# Side-chain changes in a minibinder against a bacterial sulfite reductase

The site on this gammaproteobacterial sulfite reductase offered little charge to pair with. It consisted mostly of small or nonpolar residues on helices and loops, so a binder had to fit shallow greasy patches while accommodating exposed backbone groups. All structures and binding changes below were computed, not observed in experiments.

Target sequence, possibly a single domain: MKKLVYMAAAVALGLSGNALAQDAEAVYAKACGVCHDMGVAGAPKKGDAAAWEPRLAKGMDTLVLSVKQGLNAMPPGGMCTDCSDDDLKATIEYMSKAK

Starting minibinder, 94 residues: SSPYVVAARIMVSFLRYHLSFYYRARAAGTMSKKRLRAQLLAMRELRELFRELVEKSRKAKLSKADREEMARLIEEAEKLFEEAIKAMEEALHQ

Predicted complex (target, then binder):
Amino acid sequence: MKKLVYMAAAVALGLSGNALAQDAEAVYAKACGVCHDMGVAGAPKKGDAAAWEPRLAKGMDTLVLSVKQGLNAMPPGGMCTDCSDDDLKATIEYMSKAK
Amino acid sequence: SSPYVVAARIMVSFLRYHLSFYYRARAAGTMSKKRLRAQLLAMRELRELFRELVEKSRKAKLSKADREEMARLIEEAEKLFEEAIKAMEEALHQ
Repeated sequence: MKKLVYMAAAVALGLSGNALAQDAEAVYAKACGVCHDMGVAGAPKKGDAAAWEPRLAKGMDTLVLSVKQGLNAMPPGGMCTDCSDDDLKATIEYMSKAK
Repeated sequence: SSPYVVAARIMVSFLRYHLSFYYRARAAGTMSKKRLRAQLLAMRELRELFRELVEKSRKAKLSKADREEMARLIEEAEKLFEEAIKAMEEALHQ
């Protein structure tokens, strides 16, 4: 009995996580990769842990705000006009991870 | 569609979005010279990368439909790059 309850709870919690967030790889490809694949105008490259470390140290909420407002050469939203805060967070996590 | 066409579509979409933002920010007085210099650098670097993509696409075997779409995308992208770079250069010299 207890294990069936835990399994039902785990399924409900685990499968419903960020189902509302867009796929980070797809958002990256359509909105971020133009600059972040090659480091255009000083953009930290996707997968470059050393470049991302000082930016991540500022905190994820700060990074999400920077994307929403735009920063340097990065336009507001990174050109993702339909991205939520959660979409942006997942995409930053996707591109900042070491390869 | 060919990966070259897909990449060119993304570039054109980026340029349209960026130029629209640029004009809104200029009209609102919210574009600092520091940000303008960064954007001009990005436009120049992206134009160079795009021209490399175009050259590679000329060596690739594209379908007739992809060649026709690529030609339209090249023309539009170069027009948008020229407009953005000229506008940003002029704004920096004011």

Each step changed binder residues in the working design, the best so far, and was compared with it.

## Step 1: Glu45 to Ser, Leu49 to Met

In helix 2, Glu45 hydrogen-bonded to the backbone of target Ala41, and Leu49 lay against target Met38. With both changed, predicted binding declined. No reliable pose emerged; serine may have been too short to reach the backbone.

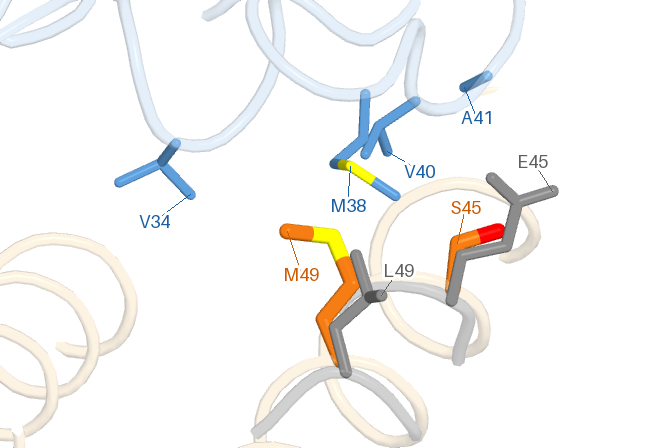
Glu45 to Ser and Leu49 to Met near target Val34, Met38, Val40 and Ala41, with old side chains gray, new ones orange and target residues blue. Throughout, dashed lines are the polar contacts of just the one model drawn; some don't hold up in repeat predictions, and the text doesn't count them.

## Step 2: His18 to Phe, Arg35 to Tyr

His18, in helix 1, grazed target Ala73 and Pro75. Arg35, in helix 2, contacted target Gly70 and Asn72 and hydrogen-bonded to the backbone of Asn72 and Met74. Predicted affinity fell. The placement was uncertain, but tyrosine probably could not reproduce arginine's multiple hydrogen bonds.

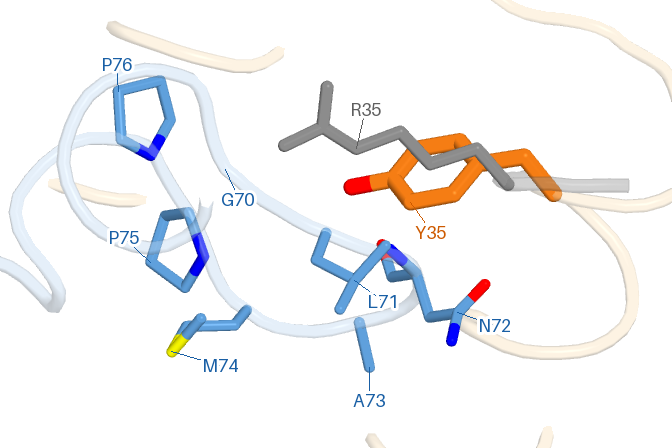
Arg35 to Tyr, overlaid on the earlier pose beside target Gly70 through Pro76.

## Step 3: Tyr17 to Phe, Glu45 to Tyr

Tyr17, in helix 1, covered target Pro75, Met79 and Thr81 and hydrogen-bonded to the Pro76 backbone; Glu45 held the target Ala41 backbone. The variant's modelled association was weaker. It had no dependable pose, possibly because both polar anchors were altered at once.

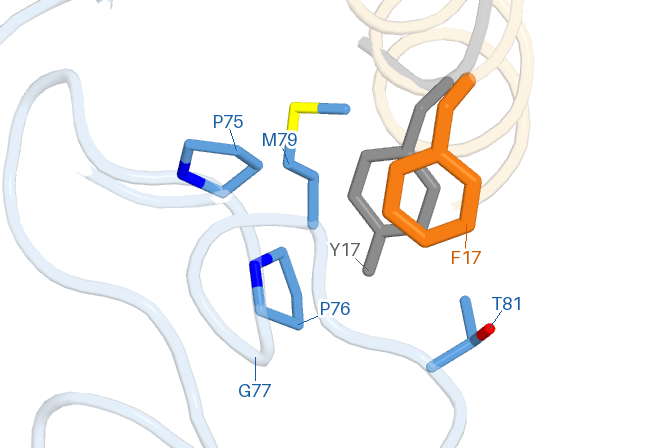
Tyr17 to Phe, overlaid on the earlier pose near target Pro75, Pro76, Met79 and Thr81.

## Step 4: Phe21 to Gln, Ala38 to Leu, Ala42 to Ile

Phe21 rested on target Pro75 and Pro76, Ala38 met target Asn72 and Ala73, and Ala42 brushed target Val40, Ala41 and Ala73. The predicted complex became looser. Its geometry was unresolved; losing the ring or crowding helix 2 with branched side chains could have been responsible.

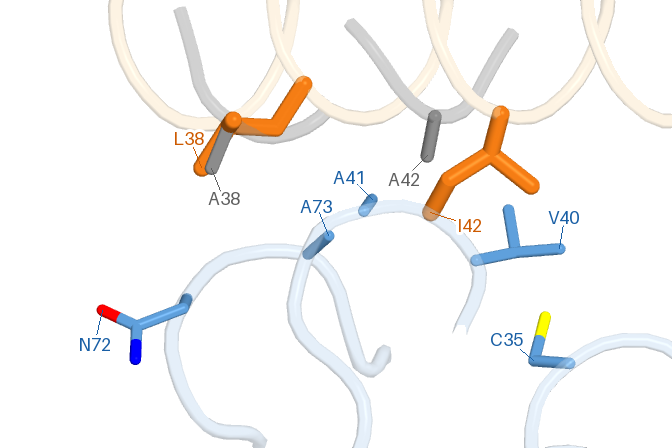
Ala38 to Leu and Ala42 to Ile near target Val40, Ala41, Asn72 and Ala73.

## Step 5: His18 to Asp, Leu49 to Ile

His18 lightly touched target Ala73 and Pro75, while Leu49 contacted target Met38. The modelled complex appeared more stable, and both changes were kept. Each new residue retained the old partners, and binder Gln39 gained a hydrogen bond to the target Ala73 backbone. A subtle reseating may have helped, though neither change could be credited alone.

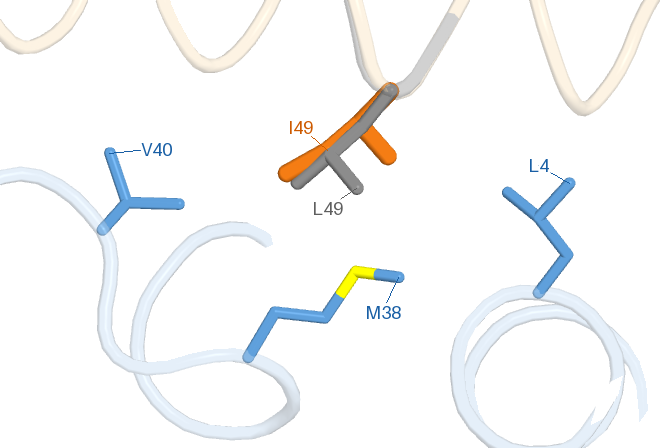
Leu49 to Ile near target Met38 and Val40, with the old binder overlaid on the new pose.

## Step 6: Ile10 to Pro, Phe21 to Tyr

Ile10, in helix 1, skimmed target Ala29 and Lys30, and Phe21 covered target Pro75 and Pro76. The prediction placed this variant above the working design, which it replaced. Pro10 added faint contacts with target Val34 and Met79, while Tyr21 kept both prolines. Aromatic rings stack well on proline, and compact Pro10 may have let the helix settle closer.

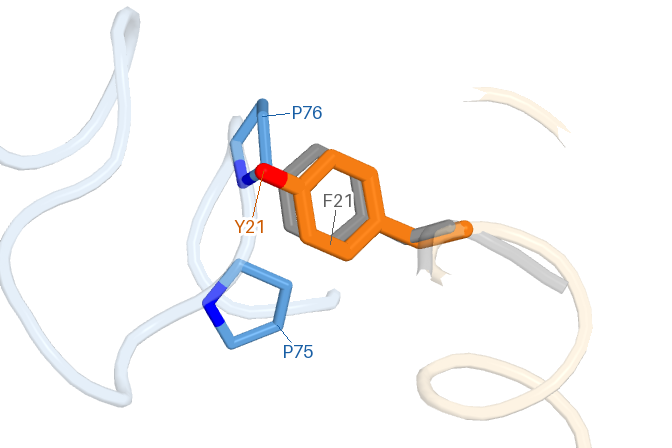
Phe21 to Tyr beside target Pro75 and Pro76.

## Step 7: Pro10 to Lys, Ala38 to Phe, Glu45 to Trp

Pro10 grazed target Ala29, Lys30, Val34 and Met79; Ala38 met target Asn72 and Ala73; Glu45 bonded to target Ala41. Predicted binding declined sharply. No credible pose was found, perhaps because three larger side chains crowded the interface and the carboxylate was gone.

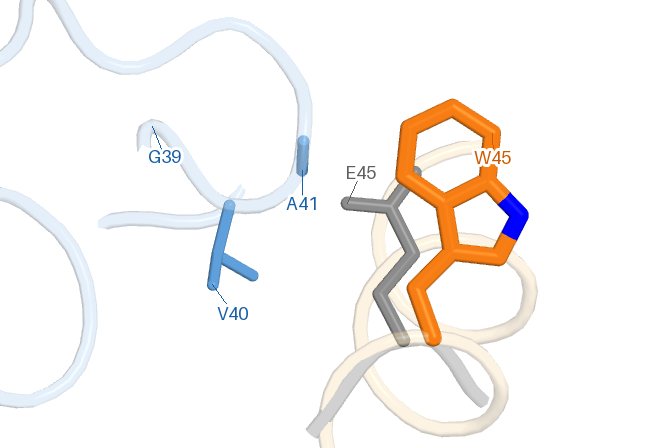
Glu45 to Trp, overlaid on the earlier pose near target Gly39, Val40 and Ala41.

## Step 8: Leu15 to Phe, Ala38 to Met, Gln39 to His

Leu15 had no consistent target contact. Ala38 lay against target Asn72 and Ala73, and Gln39 hydrogen-bonded to the Ala73 backbone. Computed affinity rose, and all three changes were carried forward. Phe15 remained off the interface, but Met38 additionally reached target Ala41. His39 hydrogen-bonded to the target Asn72 backbone and pressed against Ala73 and Pro75. Flexible methionine bridging two loops and a ring combining polar and nonpolar contact plausibly explained the gain.

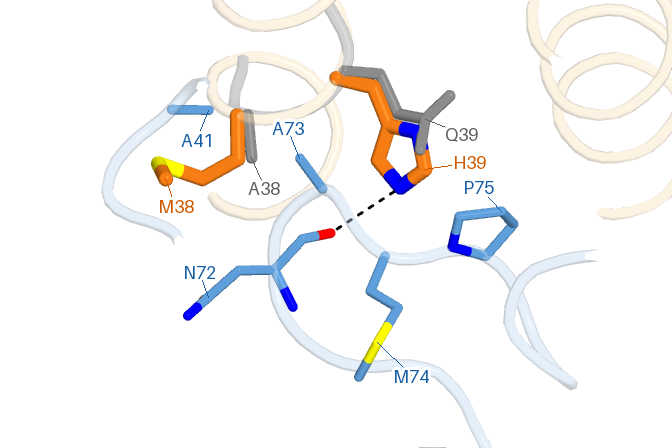
Ala38 to Met and Gln39 to His near target Ala41, Asn72, Ala73 and Pro75.

## Step 9: Pro10 to Phe, Leu41 to Gln

Pro10 made light contacts around target Ala29 and Val34, and Leu41, in helix 2, covered target Ala41. Modelled binding was much weaker in this variant. Phe10 leaned on target Ala29 and Lys30 but no longer reached Val34 or Met79, and binder Arg35 lost its packing against target Gly70. Gln41 still met target Ala41, although a polar amide probably suited that methyl group less well.

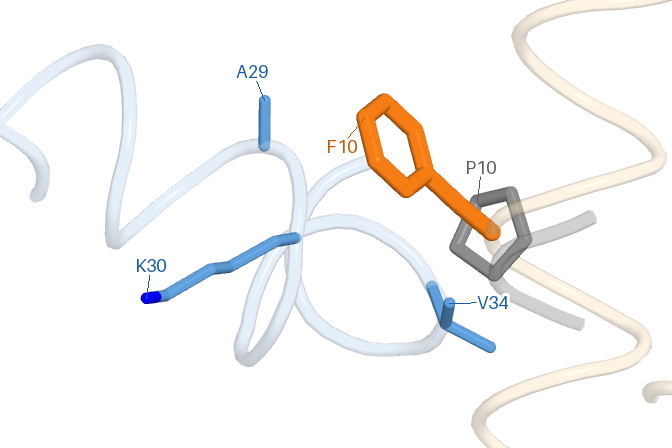
Pro10 to Phe near target Ala29, Lys30 and Val34.

## Step 10: Phe14 to Lys, Glu45 to Met

Phe14, in helix 1, spanned target Val34, Pro75 and Met79, and Glu45 bonded to the target Ala41 backbone. The complex was predicted to be far weaker. No trustworthy pose remained. The changes likely put charge into a greasy patch while removing a hydrogen-bond acceptor elsewhere.

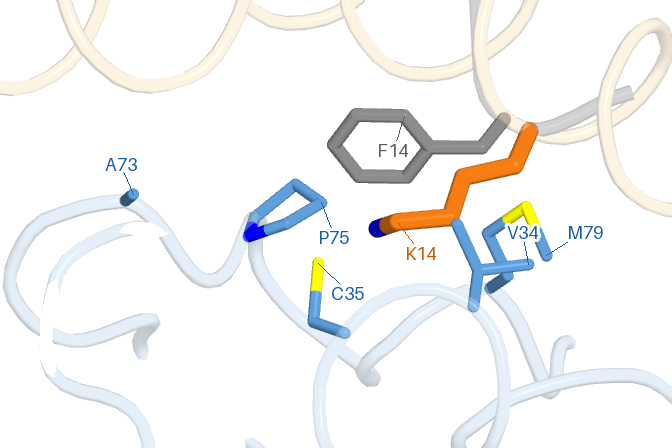
Phe14 to Lys, overlaid on the earlier pose near target Val34, Pro75 and Met79.

## Step 11: Met11 to Ser, Asp18 to Ser

Met11, in helix 1, now only brushed target Val34, and Asp18 grazed target Ala73 and Pro75. The computed complex appeared much less stable. Ser11 kept a faint contact, Ser18 had no lasting one, and binder Tyr21 lost its packing on target Pro75. Shortening both side chains may have left helix 1 poorly supported.

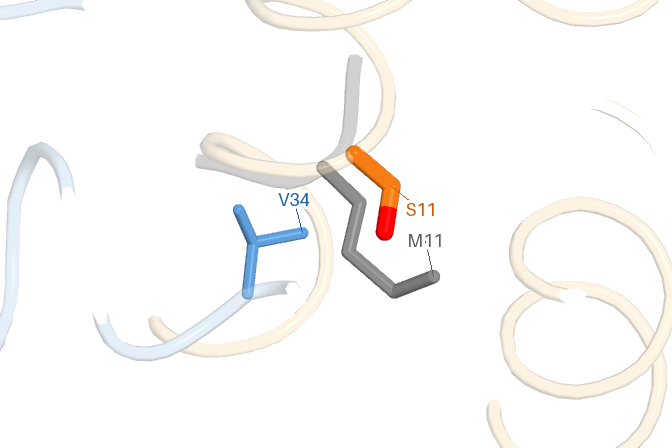
Met11 to Ser beside target Val34.

## Step 12: Ser13 to Glu, Met38 to Ala, His39 to Ile

Ser13 skimmed target Met79, Met38 bridged target Ala41, Asn72 and Ala73, and His39 engaged target Asn72, Ala73 and Pro75. The prediction put this variant far below the working design. Glu13 still skimmed Met79, but Ala38 no longer reached Ala41, and Ile39 made only glancing contacts without a hydrogen bond. Binder Phe14 gained target Cys35, yet both it and Tyr21 lost Pro75, suggesting a loosened hold on that loop.

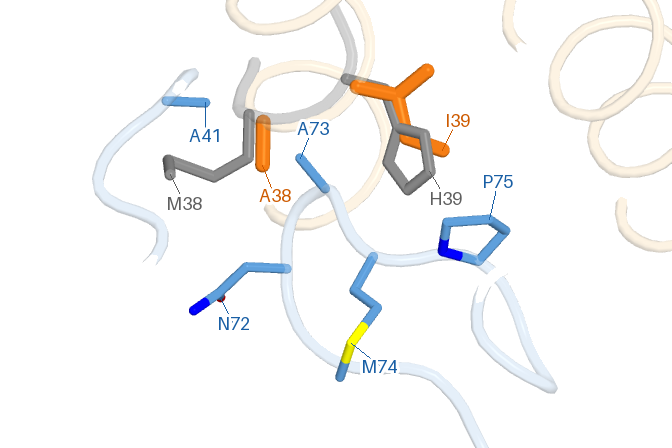
Met38 to Ala and His39 to Ile near target Ala41, Asn72, Ala73 and Pro75.

## Step 13: Met38 to Phe, Glu45 to Met

Binder Met38 lay across target Ala41, Asn72 and Ala73, while Glu45 held the Ala41 backbone. Predicted binding dropped steeply. The variant could not be placed reliably; a rigid ring may have fitted poorly between the loops, and methionine offered no comparable backbone bond.

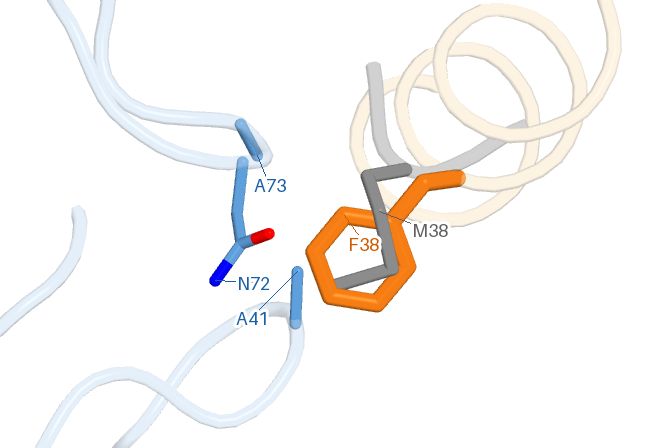
Met38 to Phe, overlaid on the earlier pose near target Ala41, Asn72 and Ala73.

## Step 14: Ser13 to Pro, Ile49 to Ala

Ser13 lightly touched target Met79, and Ile49 rested on target Met38. Modelled affinity showed a large decline. Pro13 nevertheless sat more firmly against Met79, Ala49 kept its partner, and binder Pro10 packed against target Val34. The contacts did not explain the loss, although a mid-helix proline could have strained the binder.

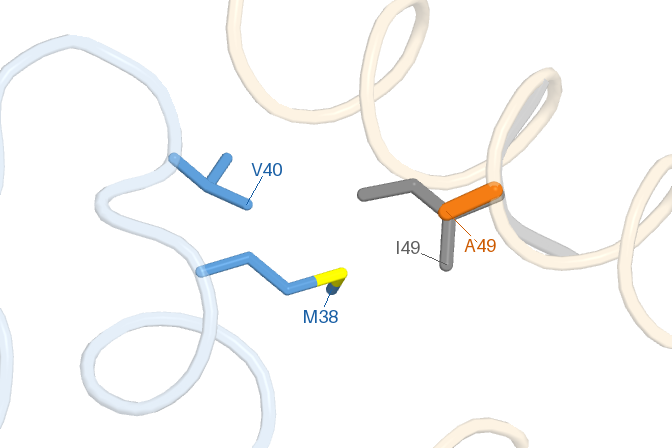
Ile49 to Ala near target Met38 and Val40.

## Step 15: Ala7 to Lys, Ala77 to Gly

Neither Ala7 in helix 1 nor Ala77 in helix 3 touched the target consistently. The variant's predicted association was stronger, and it became the working design. Both new residues stayed off the interface, while binder Met11 regained firm contact with target Val34. The effect was presumably indirect.

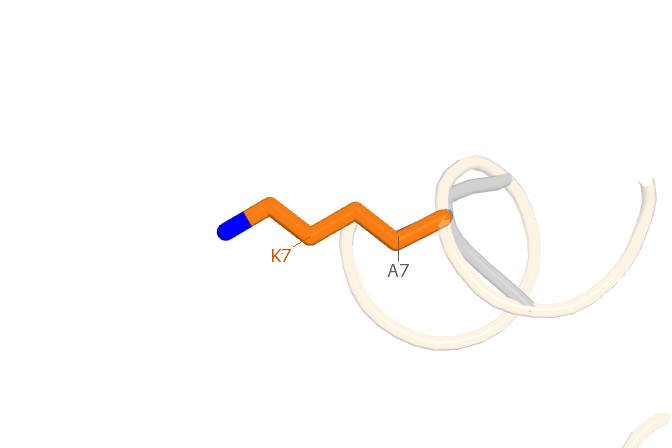
Ala7 to Lys, with no target residue close enough to draw.

## Step 16: Lys34 to His, Phe50 to Ala

In helix 2, Lys34 grazed target Asn72, and Phe50 had no regular target contact. The modelled complex was about as tight as before, and the changes were not adopted. His34 formed a hydrogen bond to Asn72, while Ala50 stayed clear of the target. The bond may have added little, or been offset by removing the ring.

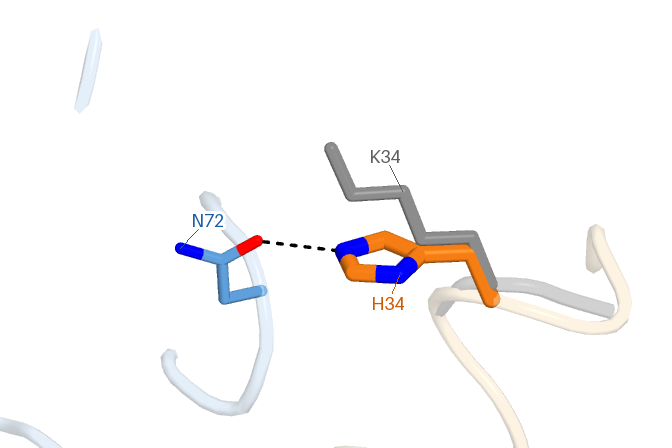
Lys34 to His beside target Asn72.

## Step 17: Leu41 to Met, Glu45 to Leu

Leu41 covered target Ala41, whose backbone bonded to Glu45. The predicted complex appeared far less stable. No firm pose was obtained, possibly because leucine at position 45 left that backbone without a polar partner.

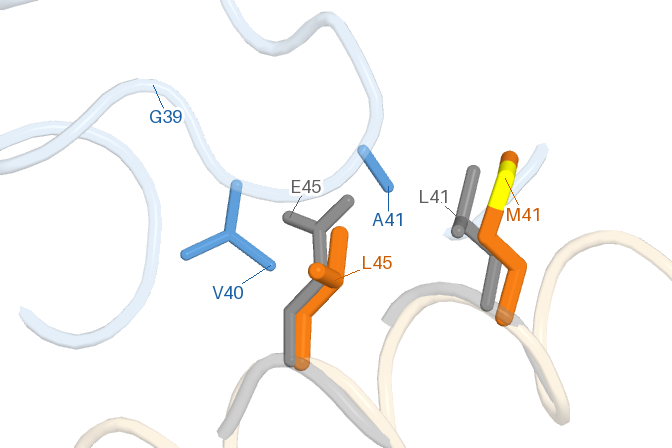
Leu41 to Met and Glu45 to Leu near target Gly39, Val40 and Ala41.

## Step 18: Ser13 to Met, Leu41 to Met, Glu45 to Tyr

Ser13 brushed target Met79, while Leu41 and Glu45 both engaged target Ala41. The computation placed this variant well below the working design, a large loss. Its binding mode was undetermined, as in every preceding variant lacking a carboxylate at position 45.

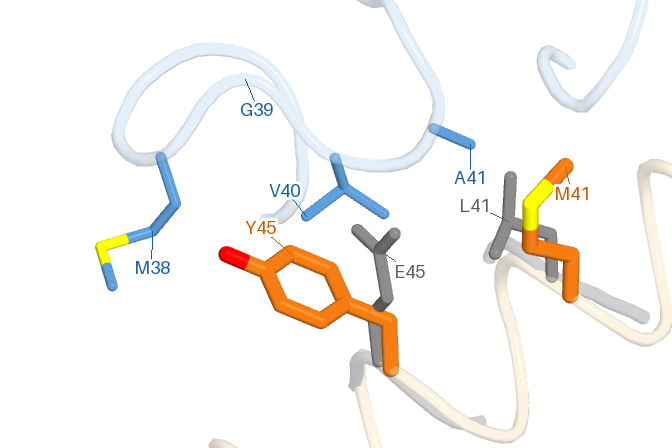
Leu41 to Met and Glu45 to Tyr near target Met38, Gly39, Val40 and Ala41.

## Step 19: Arg35 to Tyr, Glu45 to Asp

Arg35 by now only skimmed target Gln69 through Asn72, and Glu45 still held the target Ala41 backbone. Predicted binding declined greatly. Asp45 preserved the hydrogen bond and contacted target Val40, but Tyr35 had no persistent contact. Binder Tyr17 lost its packing on target Thr81, and Tyr21 on Pro75. The shorter acid may have pulled the binder out of alignment, or arginine may have mattered more than its contacts implied.

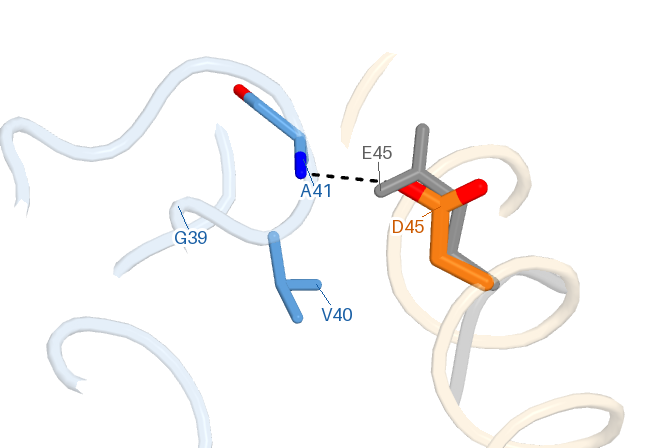
Glu45 to Asp near target Gly39, Val40 and Ala41.

## The resulting design

The best design came from step 15 and included the changes from steps 5, 6 and 8. It was predicted to bind far better than the start, with a confidently modelled interface.

Final sequence: SSPYVVKARPMVSFFRYDLSYYYRARAAGTMSKKRLRMHLLAMRELREIFRELVEKSRKAKLSKADREEMARLIEEGEKLFEEAIKAMEEALHQ

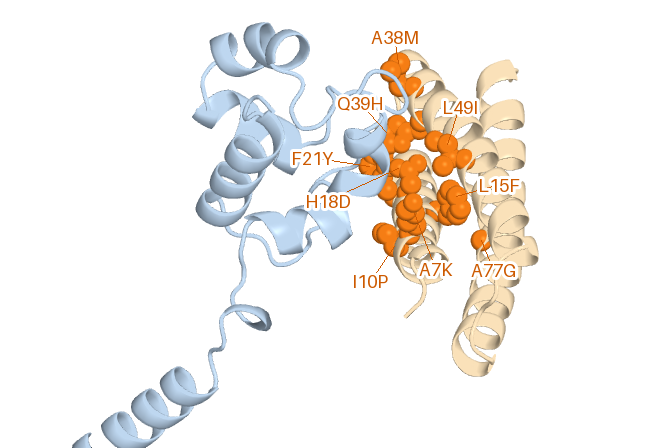
The final complex, with the target pale blue, the binder pale orange and side chains differing from the start as orange spheres.

## What the predictions favored at this site

The predictions favored broad nonpolar coverage secured by hydrogen bonds to the target backbone. Helix 1 supplied Met11 against target Val34 and the aromatic Phe14, Tyr17 and Tyr21 over the patch around target Pro75, with Tyr17 also bonding to the Pro76 backbone. On helix 2, they favored flexible Met38 between the target loops, His39 bonding to the target Asn72 backbone, and aliphatic Leu41, Leu46 and Ile49 against target Ala41, Val34 and Val40, and Met38, respectively.

Glutamate at binder position 45, bonding to the target Ala41 backbone, was the most consistent preference: every variant replacing it fared worse in prediction, even with aspartate. The predictions also disfavored variants with large residues at binder position 10, small ones at 11 or 49, charge at 14, tyrosine at 35, or leucine or phenylalanine at 38. Because changes always came in groups, each single-position preference remained an inference.